# A helical minibinder against a DUF3192 domain

The target is a DUF3192 domain-containing protein from Cyanobacteriota, or possibly one domain of it.

Target sequence: MVAGGSVLALAALLISPNINPDQAQEAEAFTCIRQEQPKSLVSRDQVKKLLDTDLQAPKATVQEFLHAPYCVLSPGKTEAGLPAEREAYPLEFDPQTWLVVLYDGDRYVGYDFRFR

Its site combines strands, loops and short stretches of helix, with aromatic side chains flanked by charged ones. The binder, 65 residues long, meets it mainly through helices 1 and 2.

Starting binder: SAFLRLLRKLAKKLIRMDLELTAMSPENEEAARRLRKVRRISRFVRENYGSLSYEQLAAIYEAVQ

Structure prediction before any mutation:
């Protein structure tokens, strides 16, 4: 006797045959390599100020208004392919979305937003 | 991947729209309605991108342009 109708249906619901492999890659992109400030959040005003900050501004200038990041992520690359350190800030108004700030050494070189 | 690049472009667009609509007057009812829609779309994409096809994500991206 196969009581598997319910069990198979539950297994099918738990195992999606169309799992997008990009979801696994995106989840890994949120892995902190170093925790910094567990309570770090950024407001809309802080995000606007970052968007108005010229590229190549000193990292210290950016951190004056963003403060310490929630964490440091594994290194990434800019759109131009340059290596970059990545620092993550959850958004206060949507904490499951992270602002990711990119630095080349001591210089701000870009930003991105990542859905968790 | 092309999917992830599109996802990141969409995320950036949605956040910029949120900032822009939030900066408008609180009495602007149309801006408030649009802001609620932007936030619903953001939540939907965040919760479901693992199940979306590229074509579905692209359709969402076009709809918010």

All structures and binding effects described here are computed, and none is measured.

In the starting model, helix 1 runs from target Asp22 and Glu26, across Phe115, Phe113, Leu91 and Phe93, to Arg44. Helix 2 lies beside it, over target Asp94, Gln96 and Phe115. Every mutation is in the binder, and each variant is compared with the parent sequence, the best design up to that point. Mutations carry forward only when a variant becomes the new parent.

## The contact face of helix 1

With Leu7 to Met, Ile15 to Thr and Leu19 to Trp, the binder is predicted to fall far short of the parent. The model cannot place it reliably. In the parent, Leu7 rests on target Phe115, Ile15 on Leu91 and Phe113, and Leu19 on Arg44, Val47 and Lys48. Changing flexibility, polarity and bulk together probably spoils this hydrophobic stripe, though no single mutation can be blamed.

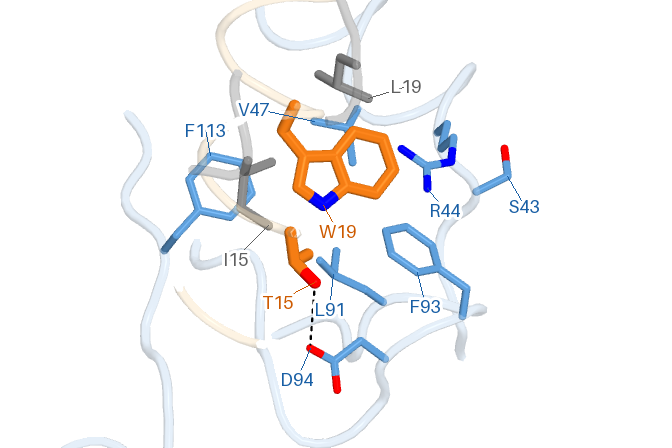
Leu19 to Trp and Ile15 to Thr near target Arg44, Val47, Leu91 and Phe113, with old side chains gray, new ones orange and target residues blue. Here and below, any dashes link polar atoms that lie close in one sampled model; the text goes by what most predictions agree on, which may be fewer bonds.

Given Leu4 to His, Asp18 to Glu and Ala23 to Lys, the modelled hold on the target loosens greatly. Again no dependable arrangement emerges. The parent's Leu4 lies against target Asp22, Gln25 and Glu26, while Asp18 forms a salt bridge with Arg44 and touches Phe93. Ala23 has no lasting contact, so the other two positions are the likelier causes.

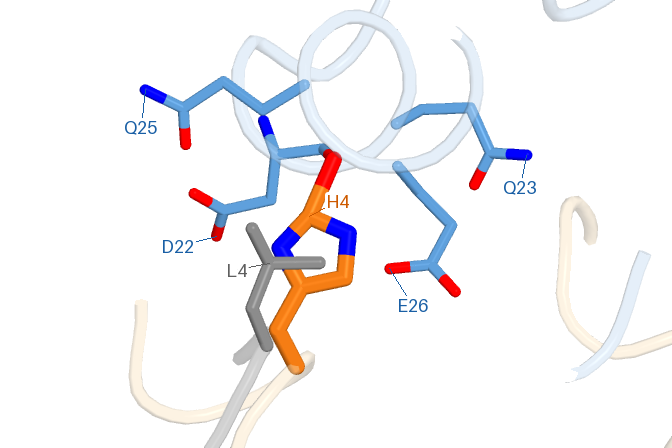
Leu4 to His beside target Asp22, Gln25 and Glu26.

The next variant carries Leu4 to Glu and Arg39 to Asn, and predicted affinity improves. Glu4 forms a salt bridge with target Arg114, although it also lies against the similarly charged Glu26. Asn39 makes no lasting contact, but removes a positive charge from near target Arg44. Either change may help, and the pair prevails despite losing the binder's Ser1 hydrogen bond to Asp22 and Arg8 salt bridge to Glu26. This variant becomes the parent.

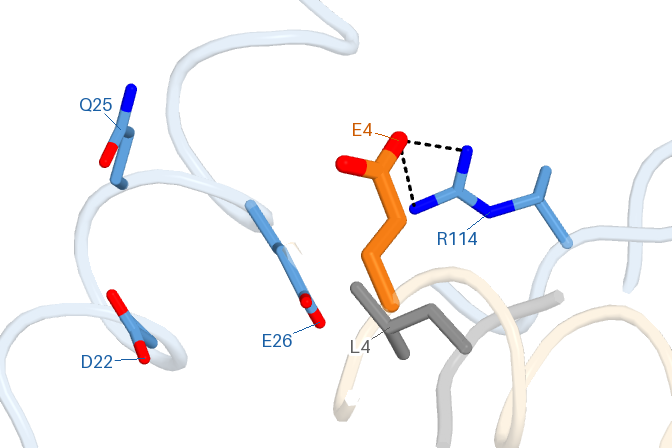
Leu4 to Glu among target Asp22, Gln25, Glu26 and Arg114.

## The aromatic patch

After Ile15 to Leu and Lys37 to Val, computed affinity is greatly reduced. Leu15 keeps the contacts with target Leu91 and Phe113 and adds Phe93, while position 37 stays off the target. The contacts do not explain the loss. Isoleucine's branching may fit better, or valine, a poor helix former, may unsettle helix 2.

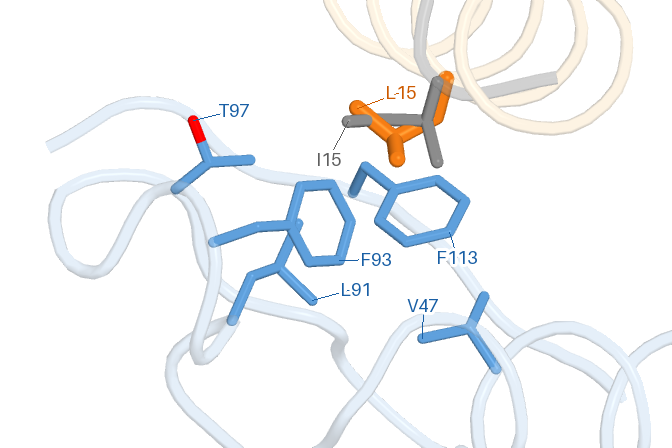
Ile15 to Leu near target Leu91, Phe93 and Phe113.

For Leu7 to Arg with Leu14 to Phe, the predicted change in binding is a large decrease. Phe14 settles against target Phe115, which Leu14 only grazed. Arg7, however, merely brushes Phe115 and Glu26, giving up leucine's close contact with the ring. The new aromatic contact apparently cannot make up for that.

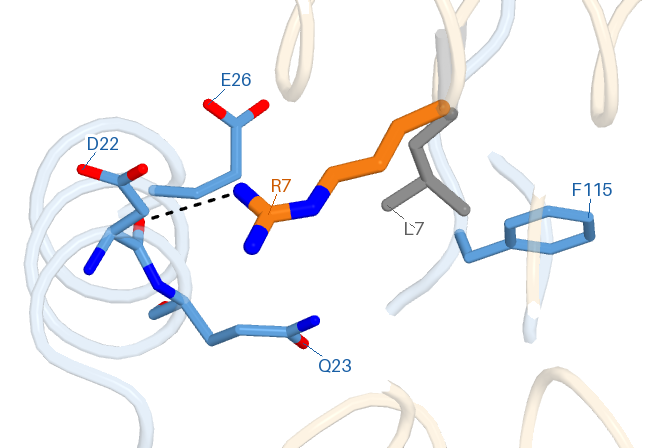
Leu7 to Arg near target Glu26 and Phe115.

## The amino terminus and the Arg44 flank

The variant with Ser1 to Thr and Gln56 to Met shows a loss in predicted affinity. Ser1 had only a glancing contact with target Asp22, and Thr1 has none that persists. Position 56, in helix 3, engages the target in neither form. The binder sits differently, but these small contact changes do not say why.

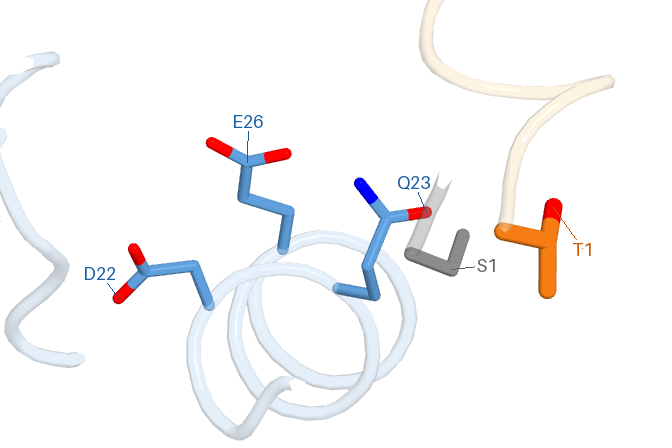
Ser1 to Thr near target Asp22, Gln23 and Glu26.

With Ser1 to Tyr and Glu4 to Gln, the binder is expected to underperform the parent by a wide margin. Neither new residue keeps a contact, and the binder moves. Glutamine has nearly glutamate's shape but no charge, so losing the salt bridge to target Arg114 is a plausible cause, although Tyr1 may contribute.

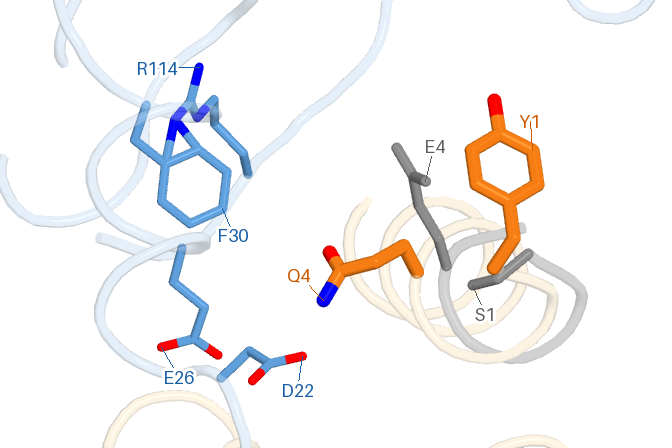
Glu4 to Gln and Ser1 to Tyr near target Asp22, Glu26 and Arg114.

When Asp18 to Glu and Gln56 to Ile are present, the predicted hold loosens sharply. No trustworthy complex is obtained. Since Gln56 is not an interface contact, suspicion falls on position 18, where an extra methylene may misplace the carboxylate that sits by target Arg44 and Phe93.

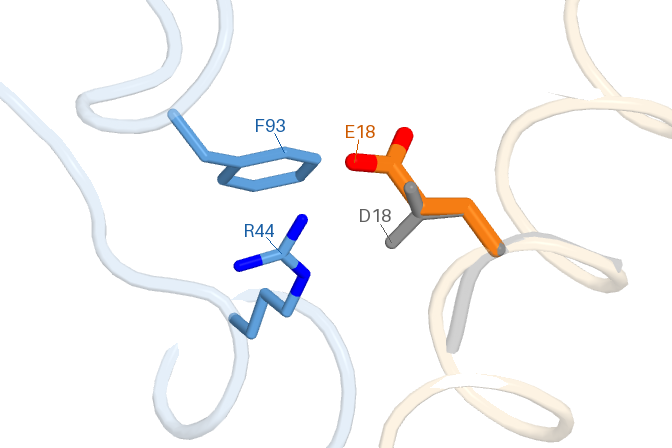
Asp18 to Glu by target Arg44 and Phe93, with the variant laid onto the earlier design's pose.

Next come Leu7 to Phe, Leu19 to Ile and Lys37 to Glu, and computed affinity worsens greatly. Phe7 still meets target Phe115, and Ile19 reaches Val47 and Lys48 as well as Arg44. Binder Glu37 grazes target Val7, which Ile41 now contacts. Meanwhile, binder Ala11 loses Phe113, Ile15 loses Leu91, and Arg16 loses its hydrogen bond to Tyr111. The gains at the edges seem to cost the fit in the middle.

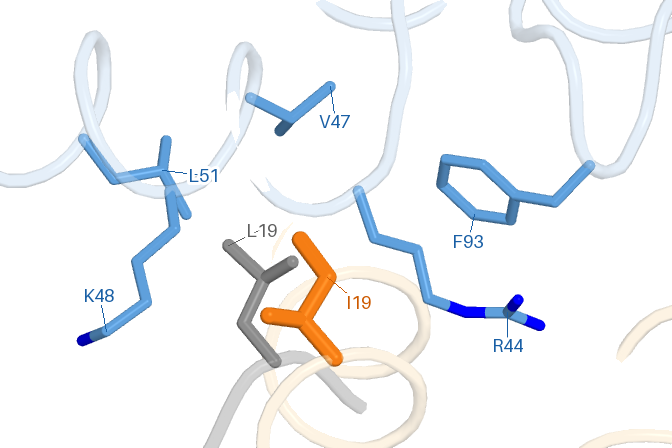
Leu19 to Ile near target Arg44, Val47 and Lys48.

## Helix 2 and the neighbouring face of helix 1

Following Glu4 to Met, Tyr49 to Glu and Gln56 to Glu, predicted affinity is reduced. Met4 still touches target Glu26 but cannot form a salt bridge with Arg114. Tyr49 lay against target Phe115 and made a backbone hydrogen bond to Gln23, whereas Glu49 only skims Phe115. Position 56 remains uninvolved. The binder resettles, bringing Leu14 and Ser42 onto Phe115 and hydrogen bonding Arg46 to Thr97, but this apparently does not replace the lost charge pair and ring contact.

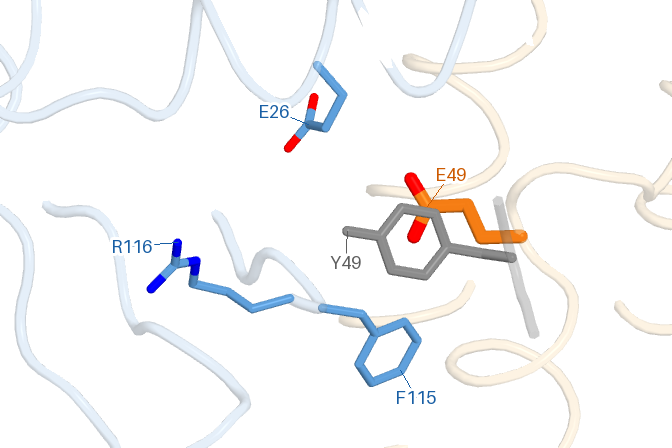
Tyr49 to Glu near target Glu26, Phe115 and Arg116.

For Leu19 to Tyr, Gly50 to Ala and Ala63 to Met, computed binding decreases steeply. The binder's placement is too uncertain to read contacts from. In the parent, Leu19 lies against target Arg44, Gly50 grazes Gln23 and Ala63 is clear of the interface. As with tryptophan earlier, a large ring at position 19 may not fit, though replacing glycine could also strain the end of helix 2.

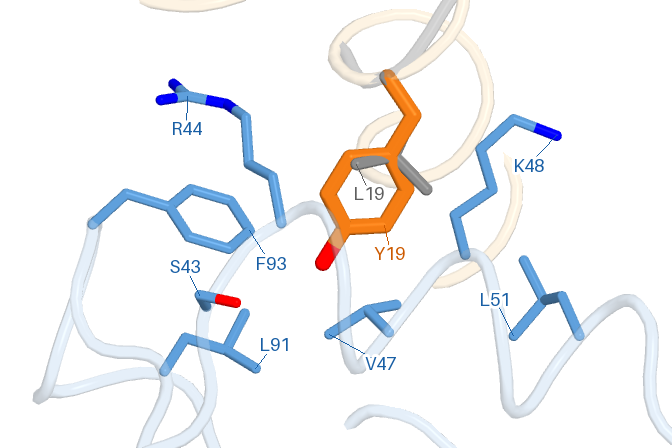
Leu19 to Tyr near target Arg44, Val47 and Lys48, with the variant laid onto the earlier design's pose.

The variant with Ser1 to Thr and Arg46 to Met shows a large loss in predicted affinity. The model finds no convincing binding mode. The parent's Arg46 forms a salt bridge with target Asp94, hydrogen bonds to Gln96 and leans on Phe115. Methionine can imitate the arginine stalk but not its polar tip. That probably matters most, although Thr1 also appeared in an earlier unfavorable variant.

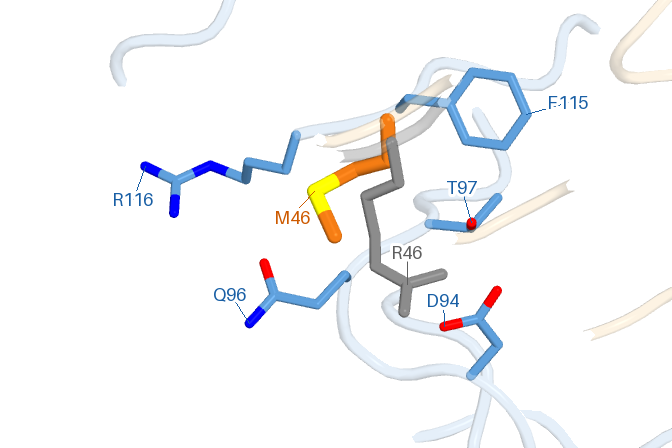
Arg46 to Met near target Asp94, Gln96 and Phe115.

With Asp18 to Asn and Ile41 to Val, the binder is predicted to perform much like the parent, which is retained. Asn18 replaces the salt bridge to target Arg44 with a hydrogen bond and stays against Phe93. Position 41 makes no lasting contact. Elsewhere, binder Lys12 hydrogen bonds to the backbone of target Tyr111, Ile15 reaches Phe93, and Phe44 meets the target's own Ile15. Set beside the glutamate variants, this suggests that length matters more than charge at position 18.

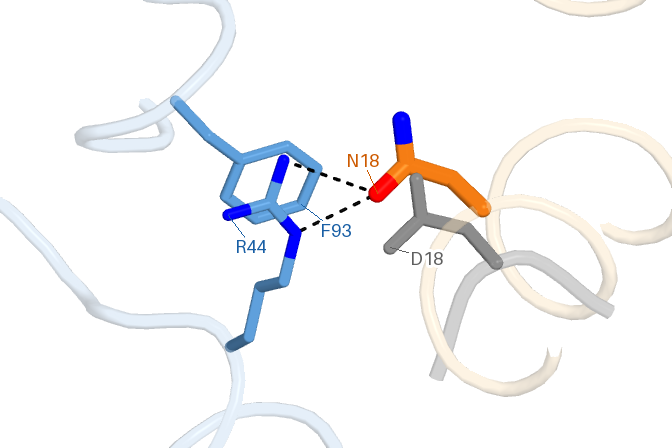
Asp18 to Asn beside target Arg44 and Phe93.

Once Ala11 to Trp and Ala63 to Val are introduced, the modelled hold loosens. Trp11 keeps alanine's contacts with target Phe113 and Phe115 and adds a hydrogen bond to Thr97, while position 63 stays clear. Binder Leu19 gains Lys48, but Ile15 loses Leu91. The bulky indole may keep the helix from seating as it does with alanine.

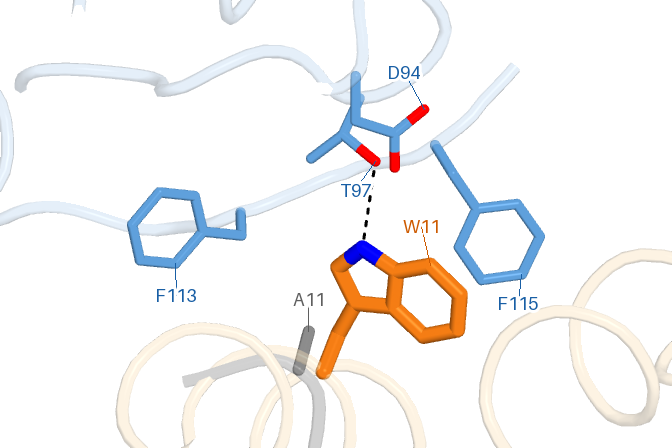
Ala11 to Trp near target Thr97, Phe113 and Phe115.

## The rim of the aromatic patch

Another variant combines Phe3 to Tyr, Glu4 to Arg and Ala11 to Pro, and predicted affinity worsens. Tyr3 adds a hydrogen bond to its target neighbour Gln23 and touches Asp22. Arg4 gives up Arg114 for a salt bridge with Glu26 and a hydrogen bond to Gln25. Pro11 still meets Phe113 and Phe115, but the binder shifts, and Leu7 leaves Phe115 for Glu26 as Leu14 moves onto the ring. Proline lacks the amide hydrogen a helix needs, which may outweigh the new polar contacts.

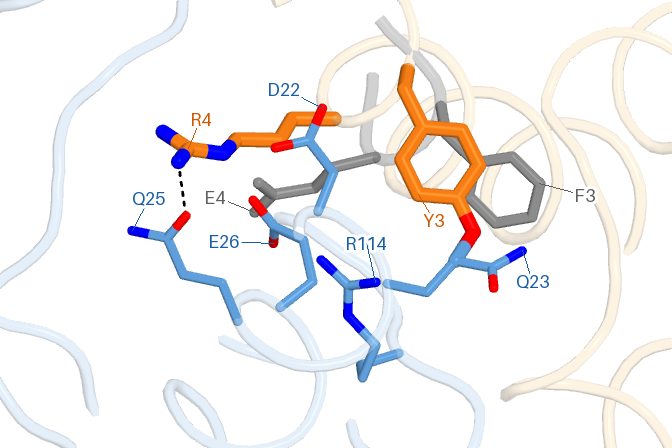
Glu4 to Arg and Phe3 to Tyr near target Asp22, Gln23, Gln25, Glu26 and Arg114.

After Arg16 to Leu and Val45 to Met, computed affinity is improved. Leu16 forfeits the hydrogen bond to target Tyr111 and only brushes Leu51, while Met45 rests on Phe115 as valine did. The binder repositions, bringing Leu7 against target Arg114, Leu14 against Phe115 and Ile15 against Phe93. The benefit may lie in this broader packing, and cannot be assigned to either mutation. The variant becomes the parent.

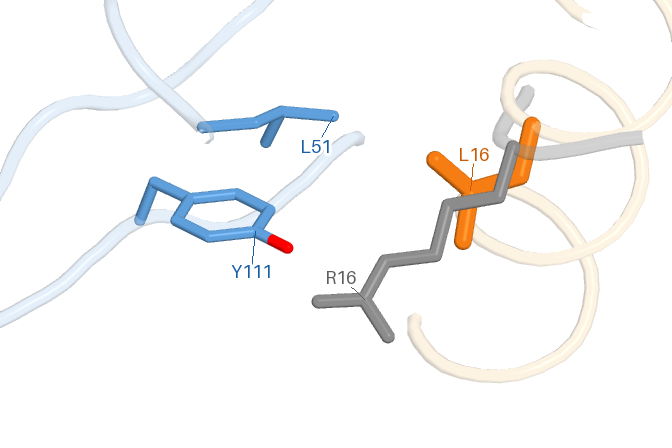
Arg16 to Leu near target Leu51 and Tyr111.

For Leu35 to Ala, Ser42 to Arg and Met45 to Val, the predicted change in binding is an increase. Ser42 scarcely reached target Asp94 and Phe115, but Arg42 lies against both and forms a salt bridge with Asp94. Val45 keeps its Phe115 contact, so methionine is not required, and position 35 stays off the target. As the binder adjusts, its Tyr49 regains the backbone hydrogen bond to Gln23 and its Arg8 approaches the similarly charged Arg114. Binder Glu4 and Leu7 lose packing against Arg114, and Leu14 leaves Phe115. Arg42 is the likeliest source of the gain, though it is not tested alone. This variant is the new parent.

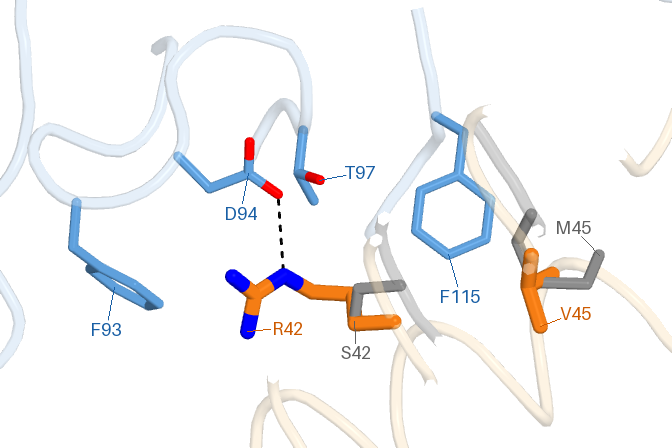
Ser42 to Arg and Met45 to Val near target Asp94 and Phe115.

The variant with Ser1 to Tyr and Asp18 to Glu shows a large loss in predicted affinity. Tyr1 keeps the contact with target Asp22 and adds a backbone hydrogen bond. Glu18 preserves the salt bridge to Arg44 but loses Phe93. This again suggests that position 18 needs a short side chain, although tyrosine at position 1 has also appeared only in unfavorable variants.

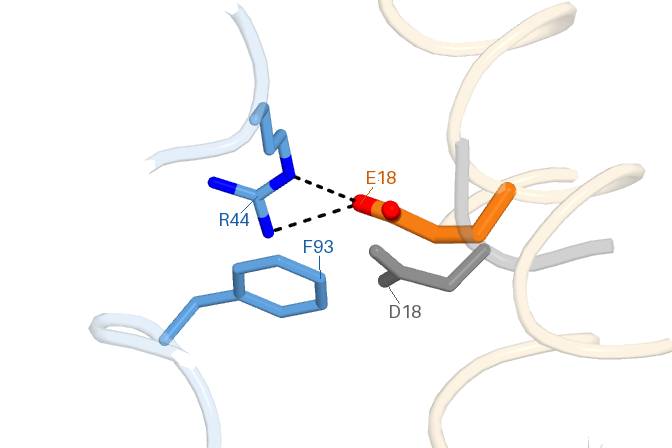
Asp18 to Glu with target Arg44 and Phe93.

## The interface as a whole

The best design is the variant that introduced Arg42. It differs from the start by Leu4 to Glu, Arg16 to Leu, Leu35 to Ala, Arg39 to Asn and Ser42 to Arg. It is predicted to bind far better than the starting binder, with a confidently modelled interface.

Final binder: SAFERLLRKLAKKLILMDLELTAMSPENEEAARRARKVNRIRRFVRENYGSLSYEQLAAIYEAVQ

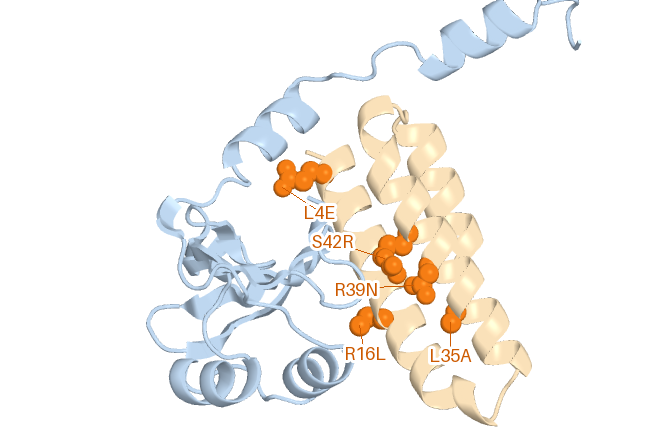
The final complex, with the target pale blue, the binder pale orange and side chains that differ from the start as orange spheres.

Because the mutations come in groups, the preferences at single positions are inferences. The predictions favor a closely fitted nonpolar stripe over target Leu91, Phe93, Phe113 and Phe115, supplied by binder Leu7, a small Ala11 and a branched Ile15. Val45 and Tyr49 add cover for Phe115, while Leu19 suits the surface at Arg44, Val47 and Lys48.

Around this core, they favor complementary charge: binder Glu4 toward target Arg114, and Arg42 and Arg46 toward Asp94. Beside target Arg44, they favor a short Asp or Asn at position 18 and a neutral residue at 39.

The changes to avoid, on these predictions, are glutamate at 18, large rings at 11 or 19, proline within helix 1, replacement of Ser1, Leu7 or Ile15, and loss of the charge at 4 or 46. An added contact appears to be worth little if it disturbs the seating of helix 1 on the aromatic patch.